Biochemist: The target is a DUF3343 domain-containing protein from Veillonella, and the binder is an antibody Fv.

Target sequence: YYKSVRYYGFYCRRKFSEIIMDIVILFTSYYFADKTDKILTKEGLDFKLIPVPTEISDACGLAIRIKPELLTSVQQIMEENRISSSHIYYYEKGKKPILYK

Starting design: VH: EVQLLESGGGLVQPGGSLRLSCAASGLTISGIRMTWVRQAPGKGLEWVSGIGYTDSMTYYADSVKGRFTISRDNSKNTLYLQMNSLRAEDTAVYYCAKEIRPSSSALYWGQGTLVTVSS VL: DIQMTQSPSSLSASVGDRVTITCRSSQGDENYFAWYQQKPEKAPQSLIYAASNLESGVPSRFSGSGSGTDFTLTISNLQPEDFATYYCQQFDKGYYTFGGGTKVEIK

Predicted starting complex, target first:
């Protein structure tokens, strides 16, 4: 008996092939979004600064989009720099976002 | 206590190969930025190669590009530097180093391992 | 590519002196700028991070300053144990650049 999902390293392959979602991080202010953009650029990370997707919120704002593997490192960078985020989502265009935190 | 212990240095002929290891204890090295820096006898510090927050984020100085490969084995908590096509100018003490904290670039250094490339 | 020019390459000073070491960086960023001390036959040790923040345990006679292209390490009240070589370092997008080093000799 192998759980096809509960064990992300070996059988999450089936779940990954069904759902491929990025991470979108929202900020409490434009200032924090801009600061994060500058820091992650200097770090050489692969990310995008985007308008908050309409699937997530109707409010105007900026967010960053990253691959899931970078989330822990980006959160550590943000903590070190005292950057406040509001919400973090699993995101795929055209689909209902899933709240991570 | 955090420790970085380099090994694998030694005497090697030009054109030869060596693999350096940096065994870490007191921390988990997955997901942190690490680097190799070398110092030729009586000379300054020269950055060689780095690995970023993911194992595919790899960086090389122009002087070693195509000859050296940095990698990380997270199950052994060990950083590697595979050095091929070695030259006399690669003779140096090789230091393993890790970021002390995210986003500041300051490094914590191991003790170094000597590589001598000589006929 | 970041170009780093560290000066002087060496200096001699007496115990109690104030000494100043400079680095000029072609694309400096104080948040990613560090200073190291290296004693003979030892690994370098971090002294200052983010241009001006002292690492834990570093004596307050060490100070760093600078932004943009010009960075300075100052040692006030020089002590015998400060005999060492000092290096500046810049980081950008995965790449590290070191200054050429400054050997400080005690008279």
């Amino acid at each position: 008996y192998y759980k096809s999902v509960r064990y992300y390293g070996f059988y999450c392959r089936r779940k990954f092939s069904e759902i491929i979602m990025d991470i979108v991080i929202l900020f409490t202010s434009y200032y924090f979004a801009d600061k994060t953009d500058k820091i992650l650029t200097k770090e050489g990370l692969d990310f995008k600064l985007i308008p908050v997707p309409t699937e997530i919120s109707d409010a105007c704002g900026l967010a960053i989009r990253i691959k899931p593997e970078l989330l822990t490192s980006v959160q550590q960078i943000m903590e070190e720099n005292r950057i406040s985020s509001s919400h973090i989502y699993y995101y795929e265009k055209g689909k209902k976002p899933i709240l991570y935190k | 206590e955090v420790q970085l212990l380099e090994s694998g240095g030694g005497l090697v002929q030009p054109g030869g190969s060596l693999r350096l290891s940096c065994a870490a204890s007191g921390l988990t090295i997955s997901g942190i930025r690490m680097t190799w820096v070398r110092q030729a006898p009586g000379k300054g510090l020269e950055w060689v190669s780095g690995i970023g927050y993911t194992d595919s984020m790899t960086y090389y100085a122009d002087s070693v590009k195509g000859r050296f490969t940095i990698s990380r084995d997270n199950s052994k908590n060990t950083l590697y530097l595979q050095m091929n096509s070695l030259r006399a100018e690669d003779t140096a003490v090789y230091y393993c180093a890790k970021e002390i904290r995210p986003s500041s670039s300051a490094l914590y250094w191991g003790q170094g391992t000597l590589v001598t490339v000589s006929s | 590519d970041i170009q780093m020019t560290q000066s002087p390459s060496s200096l001699s000073a007496s115990v109690g002196d104030r000494v100043t070491i400079t680095c000029r960086s072609s694309q400096g960023d104080e948040n990613y700028f560090a200073w190291y001390q290296q004693k003979p036959e030892k690994a370098p040790q971090s002294l200052i991070y983010a241009a001006s923040n002292l690492e834990s345990g570093v004596p307050s006679r060490f100070s760093g300053s600078g932004s943009g292209t010009d960075f300075t390490l100052t040692i006030s009240n020089l002590q015998p144990e400060d005999f060492a070589t000092y290096y500046c370092q810049q980081f950008d997008k995965g790449y590290y650049t070191f200054g050429g080093g400054t050997k400080v000799e005690i008279k």

How does the antibody sit?

Structural biologist: The structures and binding effects here are all computed, not measured. Numbering runs sequentially along each chain. HC and LC mark the antibody's heavy and light chains, and unprefixed residues are the target's.

LC Asp29 and LC Asp92 form salt bridges with Lys42, whose backbone hydrogen-bonds to that of LC Lys93. Neighbouring Glu43 pairs with HC Arg33 and accepts hydrogen bonds from HC Tyr53 and LC Tyr32. HC CDR3 lies along a second helix, from Gln76 to Asn81.

Biochemist: Call the best design so far the parent. How would a mutant differing only by HC Pro102Thr/LC Phe91Lys compare?

Structural biologist: Its predicted affinity is lower. HC Thr102 trades proline's packing against Ile77 for hydrogen bonds to Glu80, and LC Lys91 gains a salt bridge to Glu43. However, HC Arg33 loses its bond to the Glu43 backbone, and some packing on Glu69 and Lys42 goes. The new polar contacts apparently don't repay those losses.

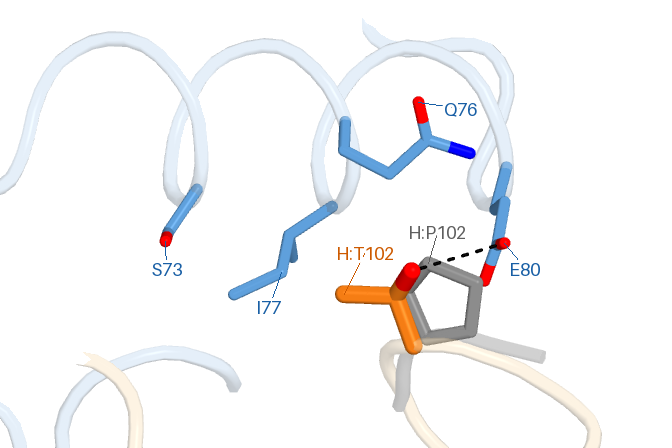
HC Pro102Thr, with the old side chain gray, the new one orange, and target Gln76, Ile77 and Glu80 blue. In every panel, a dashed line is a polar contact in that particular model; only those that persist from model to model count as bonds in the text.

Biochemist: With HC Asp55Ser/LC Tyr32Arg, would binding suffer?

Structural biologist: Yes, severely, in the prediction. HC Asp55 has no lasting contact, but LC Tyr32 rests against Lys42 and Glu43. Arginine might be repelled by Lys42, though the mutant has no reliable pose to show it.

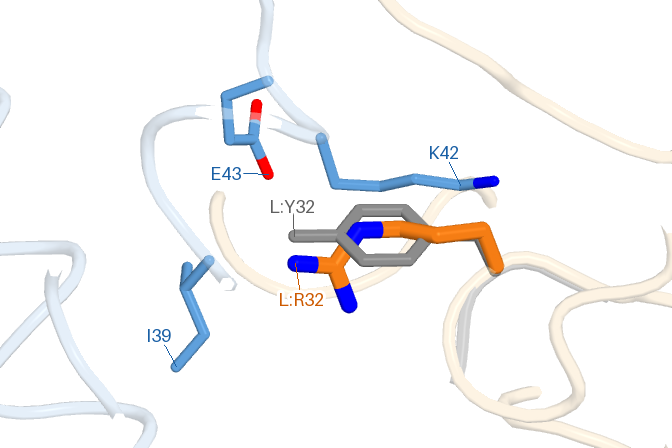
LC Tyr32Arg overlaid on the parent's pose, near target Lys42 and Glu43.

Biochemist: What's your verdict on HC Arg33Tyr/HC Thr54Tyr?

Structural biologist: Strongly unfavourable for predicted binding. The salt bridge to Glu43 is no longer possible, and a bulky ring replaces the threonine lying against Glu69 and Leu70. Either could matter, as the mutant's placement is uncertain.

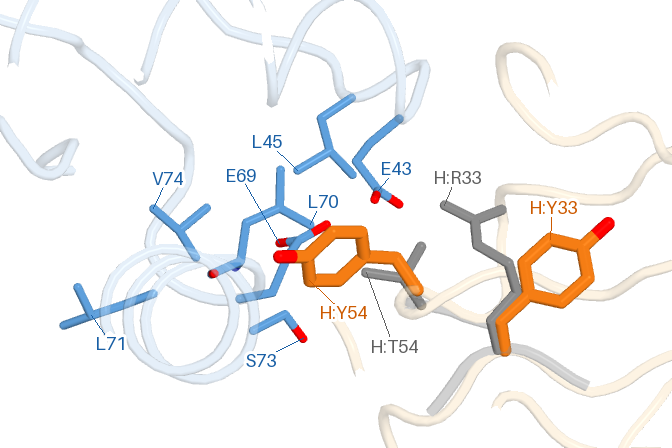
HC Arg33Tyr/HC Thr54Tyr overlaid on the parent's pose, near target Glu43, Glu69 and Leu70.

Biochemist: Would skipping HC Tyr53Arg mean missing a better binder?

Structural biologist: No, computed binding declines sharply. The tyrosine bonds to Glu43 while nestling against Leu45, Ser73 and Ile77. No dependable pose emerges, but a flexible, charged arginine probably suits that partly greasy patch poorly.

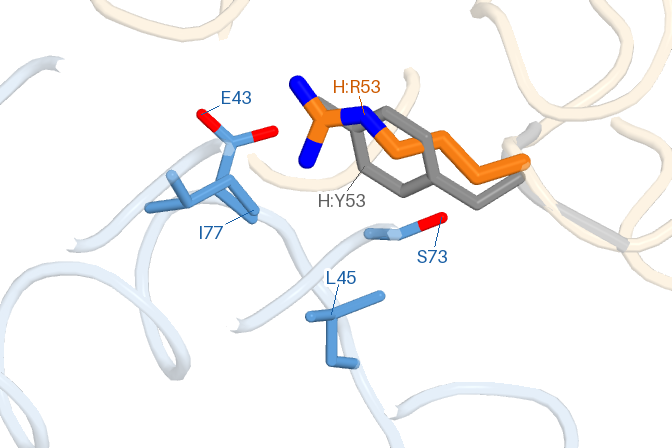
HC Tyr53Arg overlaid on the parent's pose, near target Glu43, Leu45 and Ile77.

Biochemist: Does HC Ser103Lys damage binding?

Structural biologist: It does, badly, in the model. The small serine hydrogen-bonds to Asn81. Lysine may be too long for that spot, although its contacts can't be assigned.

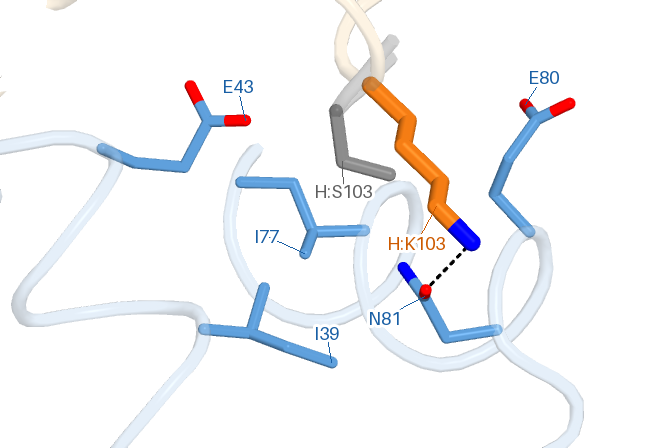
HC Ser103Lys near target Glu80 and Asn81.

Biochemist: Imagine changing only HC Gly31Asp. How would affinity compare?

Structural biologist: It's predicted to be higher, so this becomes the parent. Glycine only grazes Ser73, whereas aspartate hydrogen-bonds to it. The bond uses the antibody's backbone, so the side chain may help indirectly, by settling the loop.

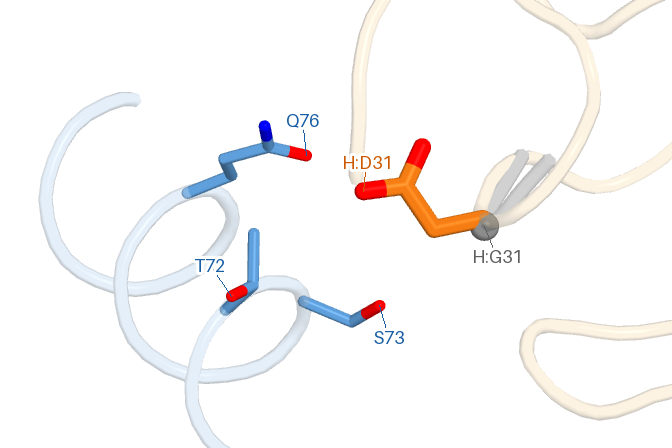
HC Gly31Asp near target Thr72, Ser73 and Gln76.

Biochemist: Would binding suffer with HC Arg101Phe/LC Phe91Tyr?

Structural biologist: Yes, a large loss is predicted, with no trustworthy pose. HC Arg101 lies against Glu80, so phenylalanine removes a complementary charge. LC Phe91 only brushes Lys42 and Glu43, but this pair can't separate the two effects.

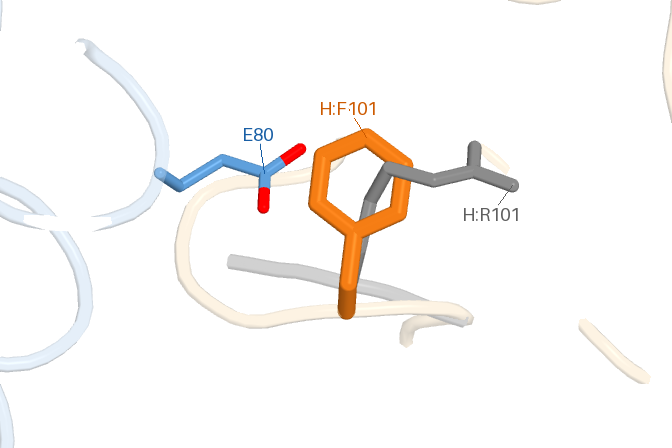
HC Arg101Phe overlaid on the parent's pose, beside target Glu80.

Biochemist: How do you judge HC Arg101Phe/HC Pro102Leu?

Structural biologist: Unfavourably, as modelled binding falls steeply. Besides the arginine by Glu80, it gives up the rigid proline against Gln76 and Ile77. That could loosen the loop, though the resulting geometry is unclear.

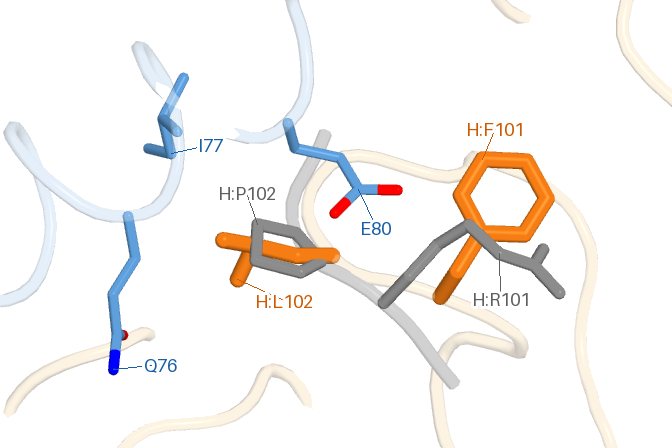
HC Arg101Phe/HC Pro102Leu near target Gln76, Ile77 and Glu80.

Biochemist: If I pass over HC Ser103Asp, do I miss a better binder?

Structural biologist: No, expected binding is far weaker, and the pose is unresolved. Replacing Asn81's partner with a carboxylate near Glu80 may cause repulsion. Since lysine also fares badly, I infer a need for something small and neutral.

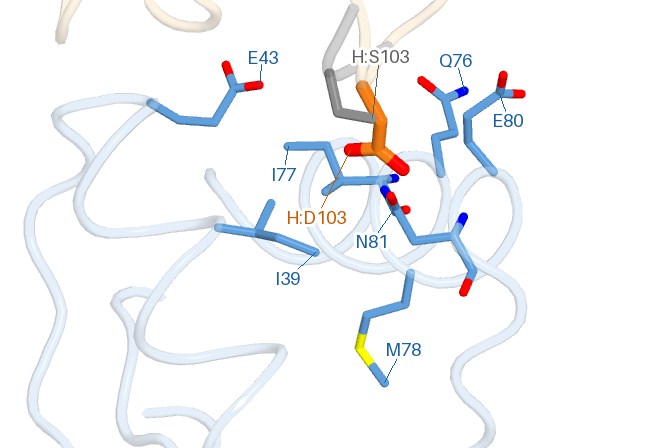
HC Ser103Asp overlaid on the parent's pose, near target Glu43, Glu80 and Asn81.

Biochemist: Assess whether HC Glu99Pro/LC Phe91Tyr damages binding.

Structural biologist: It doesn't. Predicted binding improves, and both mutations join the parent. LC Tyr91 now presses against Glu43 and bonds to its backbone, a plausible use of the added hydroxyl. HC position 99 makes no steady contact either way, though proline might shape the loop. HC Pro102 gains contact with Glu80, while HC Arg33 loses its bond to the Glu43 backbone and LC Lys93 leaves Gly44. Neither mutation can take sole credit.

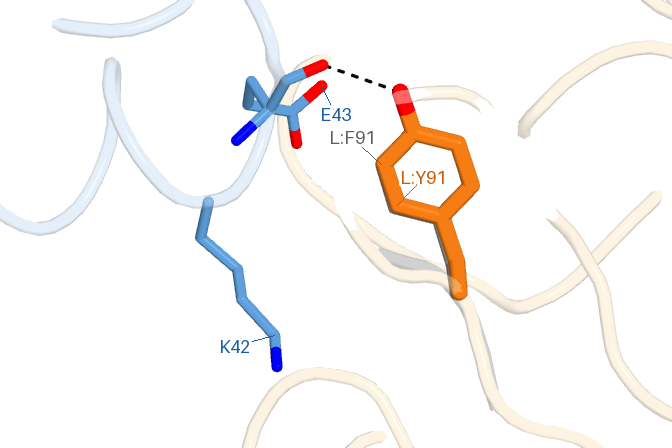
LC Phe91Tyr beside target Lys42 and Glu43.

Biochemist: How would HC Ser103Leu/LC Tyr91Ser compare with that parent?

Structural biologist: Its computed affinity is much lower, and it can't be placed reliably. Leucine's side chain cannot hydrogen-bond to Asn81, and serine is probably too short to reach Glu43 as tyrosine does.

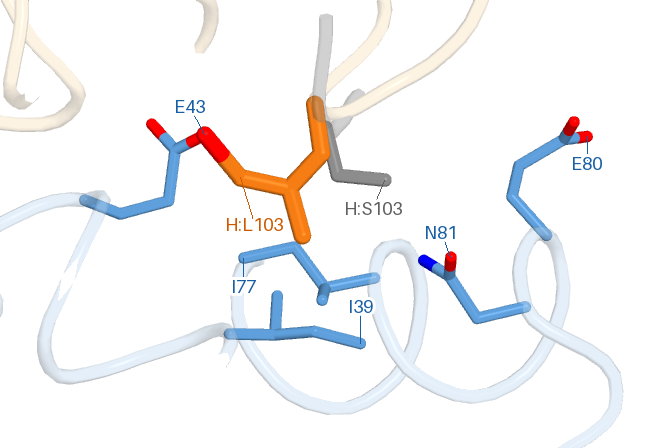
HC Ser103Leu near target Ile77, Glu80 and Asn81.

Biochemist: Would HC Asp31Gly/HC Met57Gln hurt binding?

Structural biologist: No, it's predicted to improve, and this mutant becomes the parent. Methionine by now only skims Gly44 and Leu45, whereas glutamine, with its amide, bonds to the Gly44 backbone. The restored HC Gly31 keeps the backbone bond to Ser73, so that bond doesn't require aspartate here. The glutamine's bond may explain the gain, but the two changes come together.

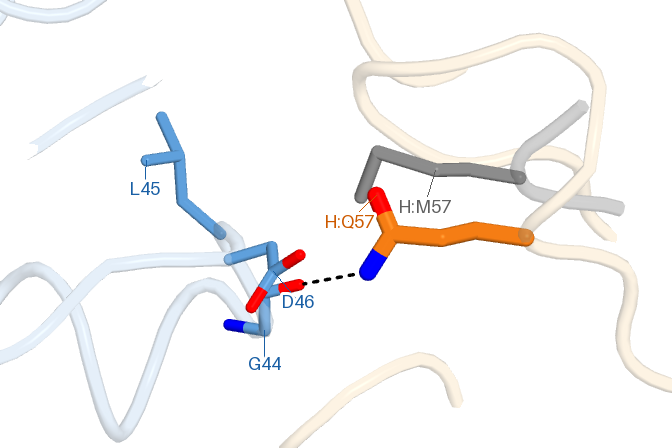
HC Met57Gln near target Gly44, Leu45 and Asp46.

Biochemist: What verdict does LC Tyr32Phe/LC Tyr91Asp get?

Structural biologist: Very unfavourable for modelled binding, with no settled pose. Both tyrosines hydrogen-bond to Glu43 in the parent. Phenylalanine lacks the hydroxyl, and aspartate would bring a like charge near that glutamate.

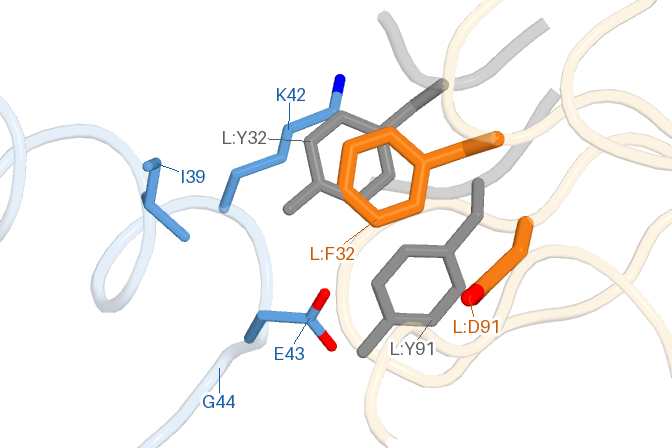
LC Tyr32Phe/LC Tyr91Asp near target Lys42, Glu43 and Gly44.

Biochemist: Would dropping LC Glu30Ser/LC Tyr91Ser cost me a better binder?

Structural biologist: No, predicted binding drops greatly. LC position 30 has no steady contact before or after, but LC Ser91 loses tyrosine's hold on Glu43. HC Ser103 also switches from Asn81 to Glu80, and HC Tyr53 leaves Ile77, suggesting a wider disturbance.

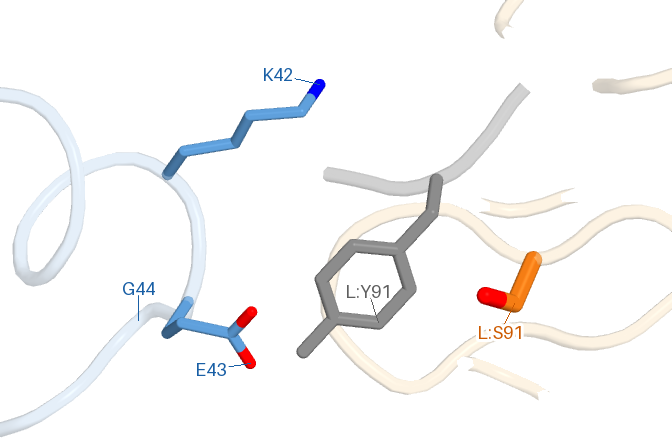
LC Tyr91Ser near target Lys42, Glu43 and Gly44.

Biochemist: Is HC Pro102Ser/LC Tyr32His damaging?

Structural biologist: It is, and computed binding suffers heavily. HC Ser102 still touches Gln76 and Ile77, but swaps packing on Glu80 for a backbone hydrogen bond. LC His32 keeps the bond to Glu43 while losing tyrosine's packing against it and Lys42. Hydrogen bonds seem a poor substitute for close fit here.

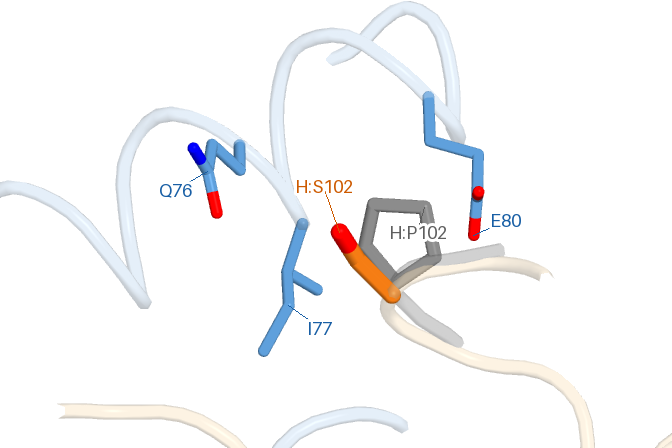
HC Pro102Ser near target Gln76, Ile77 and Glu80.

Biochemist: Picture the parent with HC Tyr59Phe/LC Asp92Gln. Where does affinity land?

Structural biologist: Lower, by prediction. Neutral LC Gln92 loses the salt bridge to Lys42 and hardly reaches it, while HC Phe59 loses a glancing contact with Gly44. The missing charge pair is the likelier cause.

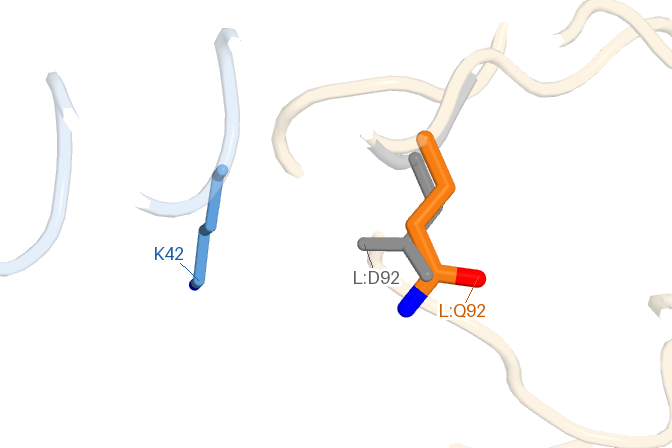
LC Asp92Gln beside target Lys42.

Biochemist: If LC Tyr91Ser/LC Lys93Gly were made, would binding suffer?

Structural biologist: Yes, the expected loss is large, and no clear pose emerges. Serine removes the ring against Glu43. LC Lys93 leans on Thr41 and Lys42, and although glycine could retain the backbone bond to Lys42, it may leave the loop too flexible.

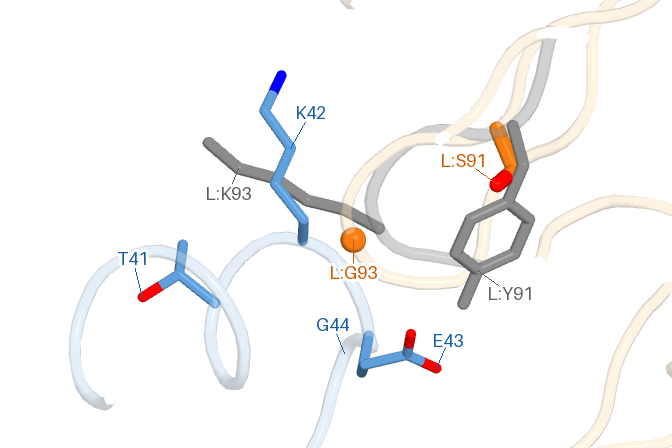
LC Tyr91Ser/LC Lys93Gly near target Thr41, Lys42 and Glu43.

Biochemist: Which design comes out best overall?

Structural biologist: The one carrying HC Met57Gln/HC Glu99Pro/LC Phe91Tyr, with HC position 31 back at glycine. It is predicted to bind far better than the start, through a confidently modelled interface.

Its sequence: VH: EVQLLESGGGLVQPGGSLRLSCAASGLTISGIRMTWVRQAPGKGLEWVSGIGYTDSQTYYADSVKGRFTISRDNSKNTLYLQMNSLRAEDTAVYYCAKPIRPSSSALYWGQGTLVTVSS VL: DIQMTQSPSSLSASVGDRVTITCRSSQGDENYFAWYQQKPEKAPQSLIYAASNLESGVPSRFSGSGSGTDFTLTISNLQPEDFATYYCQQYDKGYYTFGGGTKVEIK

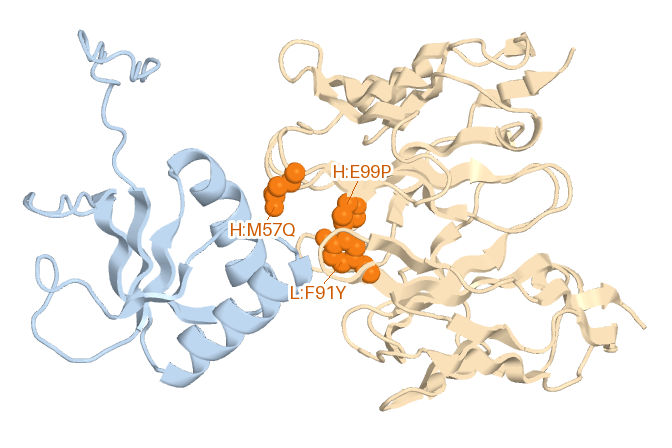
The final complex, with the target pale blue, the binder pale orange and side chains that differ from the start as orange spheres.

Biochemist: So what does this target want from a binder?

Structural biologist: The predictions favour surrounding Lys42 and Glu43 with complementary charges and tyrosines. LC Asp29 and LC Asp92 meet the lysine, while HC Arg33, HC Tyr53, LC Tyr32 and LC Tyr91 meet the glutamate, the rings supplying packing and the hydroxyls hydrogen bonds. LC Lys93 and HC Gln57 engage the target's backbone at Lys42 and Gly44. Along the second helix, the favoured set is HC Arg101 by Glu80, compact HC Pro102 against Gln76 and Ile77, and small, neutral HC Ser103 at Asn81.

The clearest things to avoid are arginine at HC 53 and either charge at HC 103. Paired mutations also argue, less directly, against shrinking the LC tyrosines, removing the salt bridges, or replacing HC Arg101 and HC Pro102. Added hydrogen bonds look most useful when the existing packing largely survives.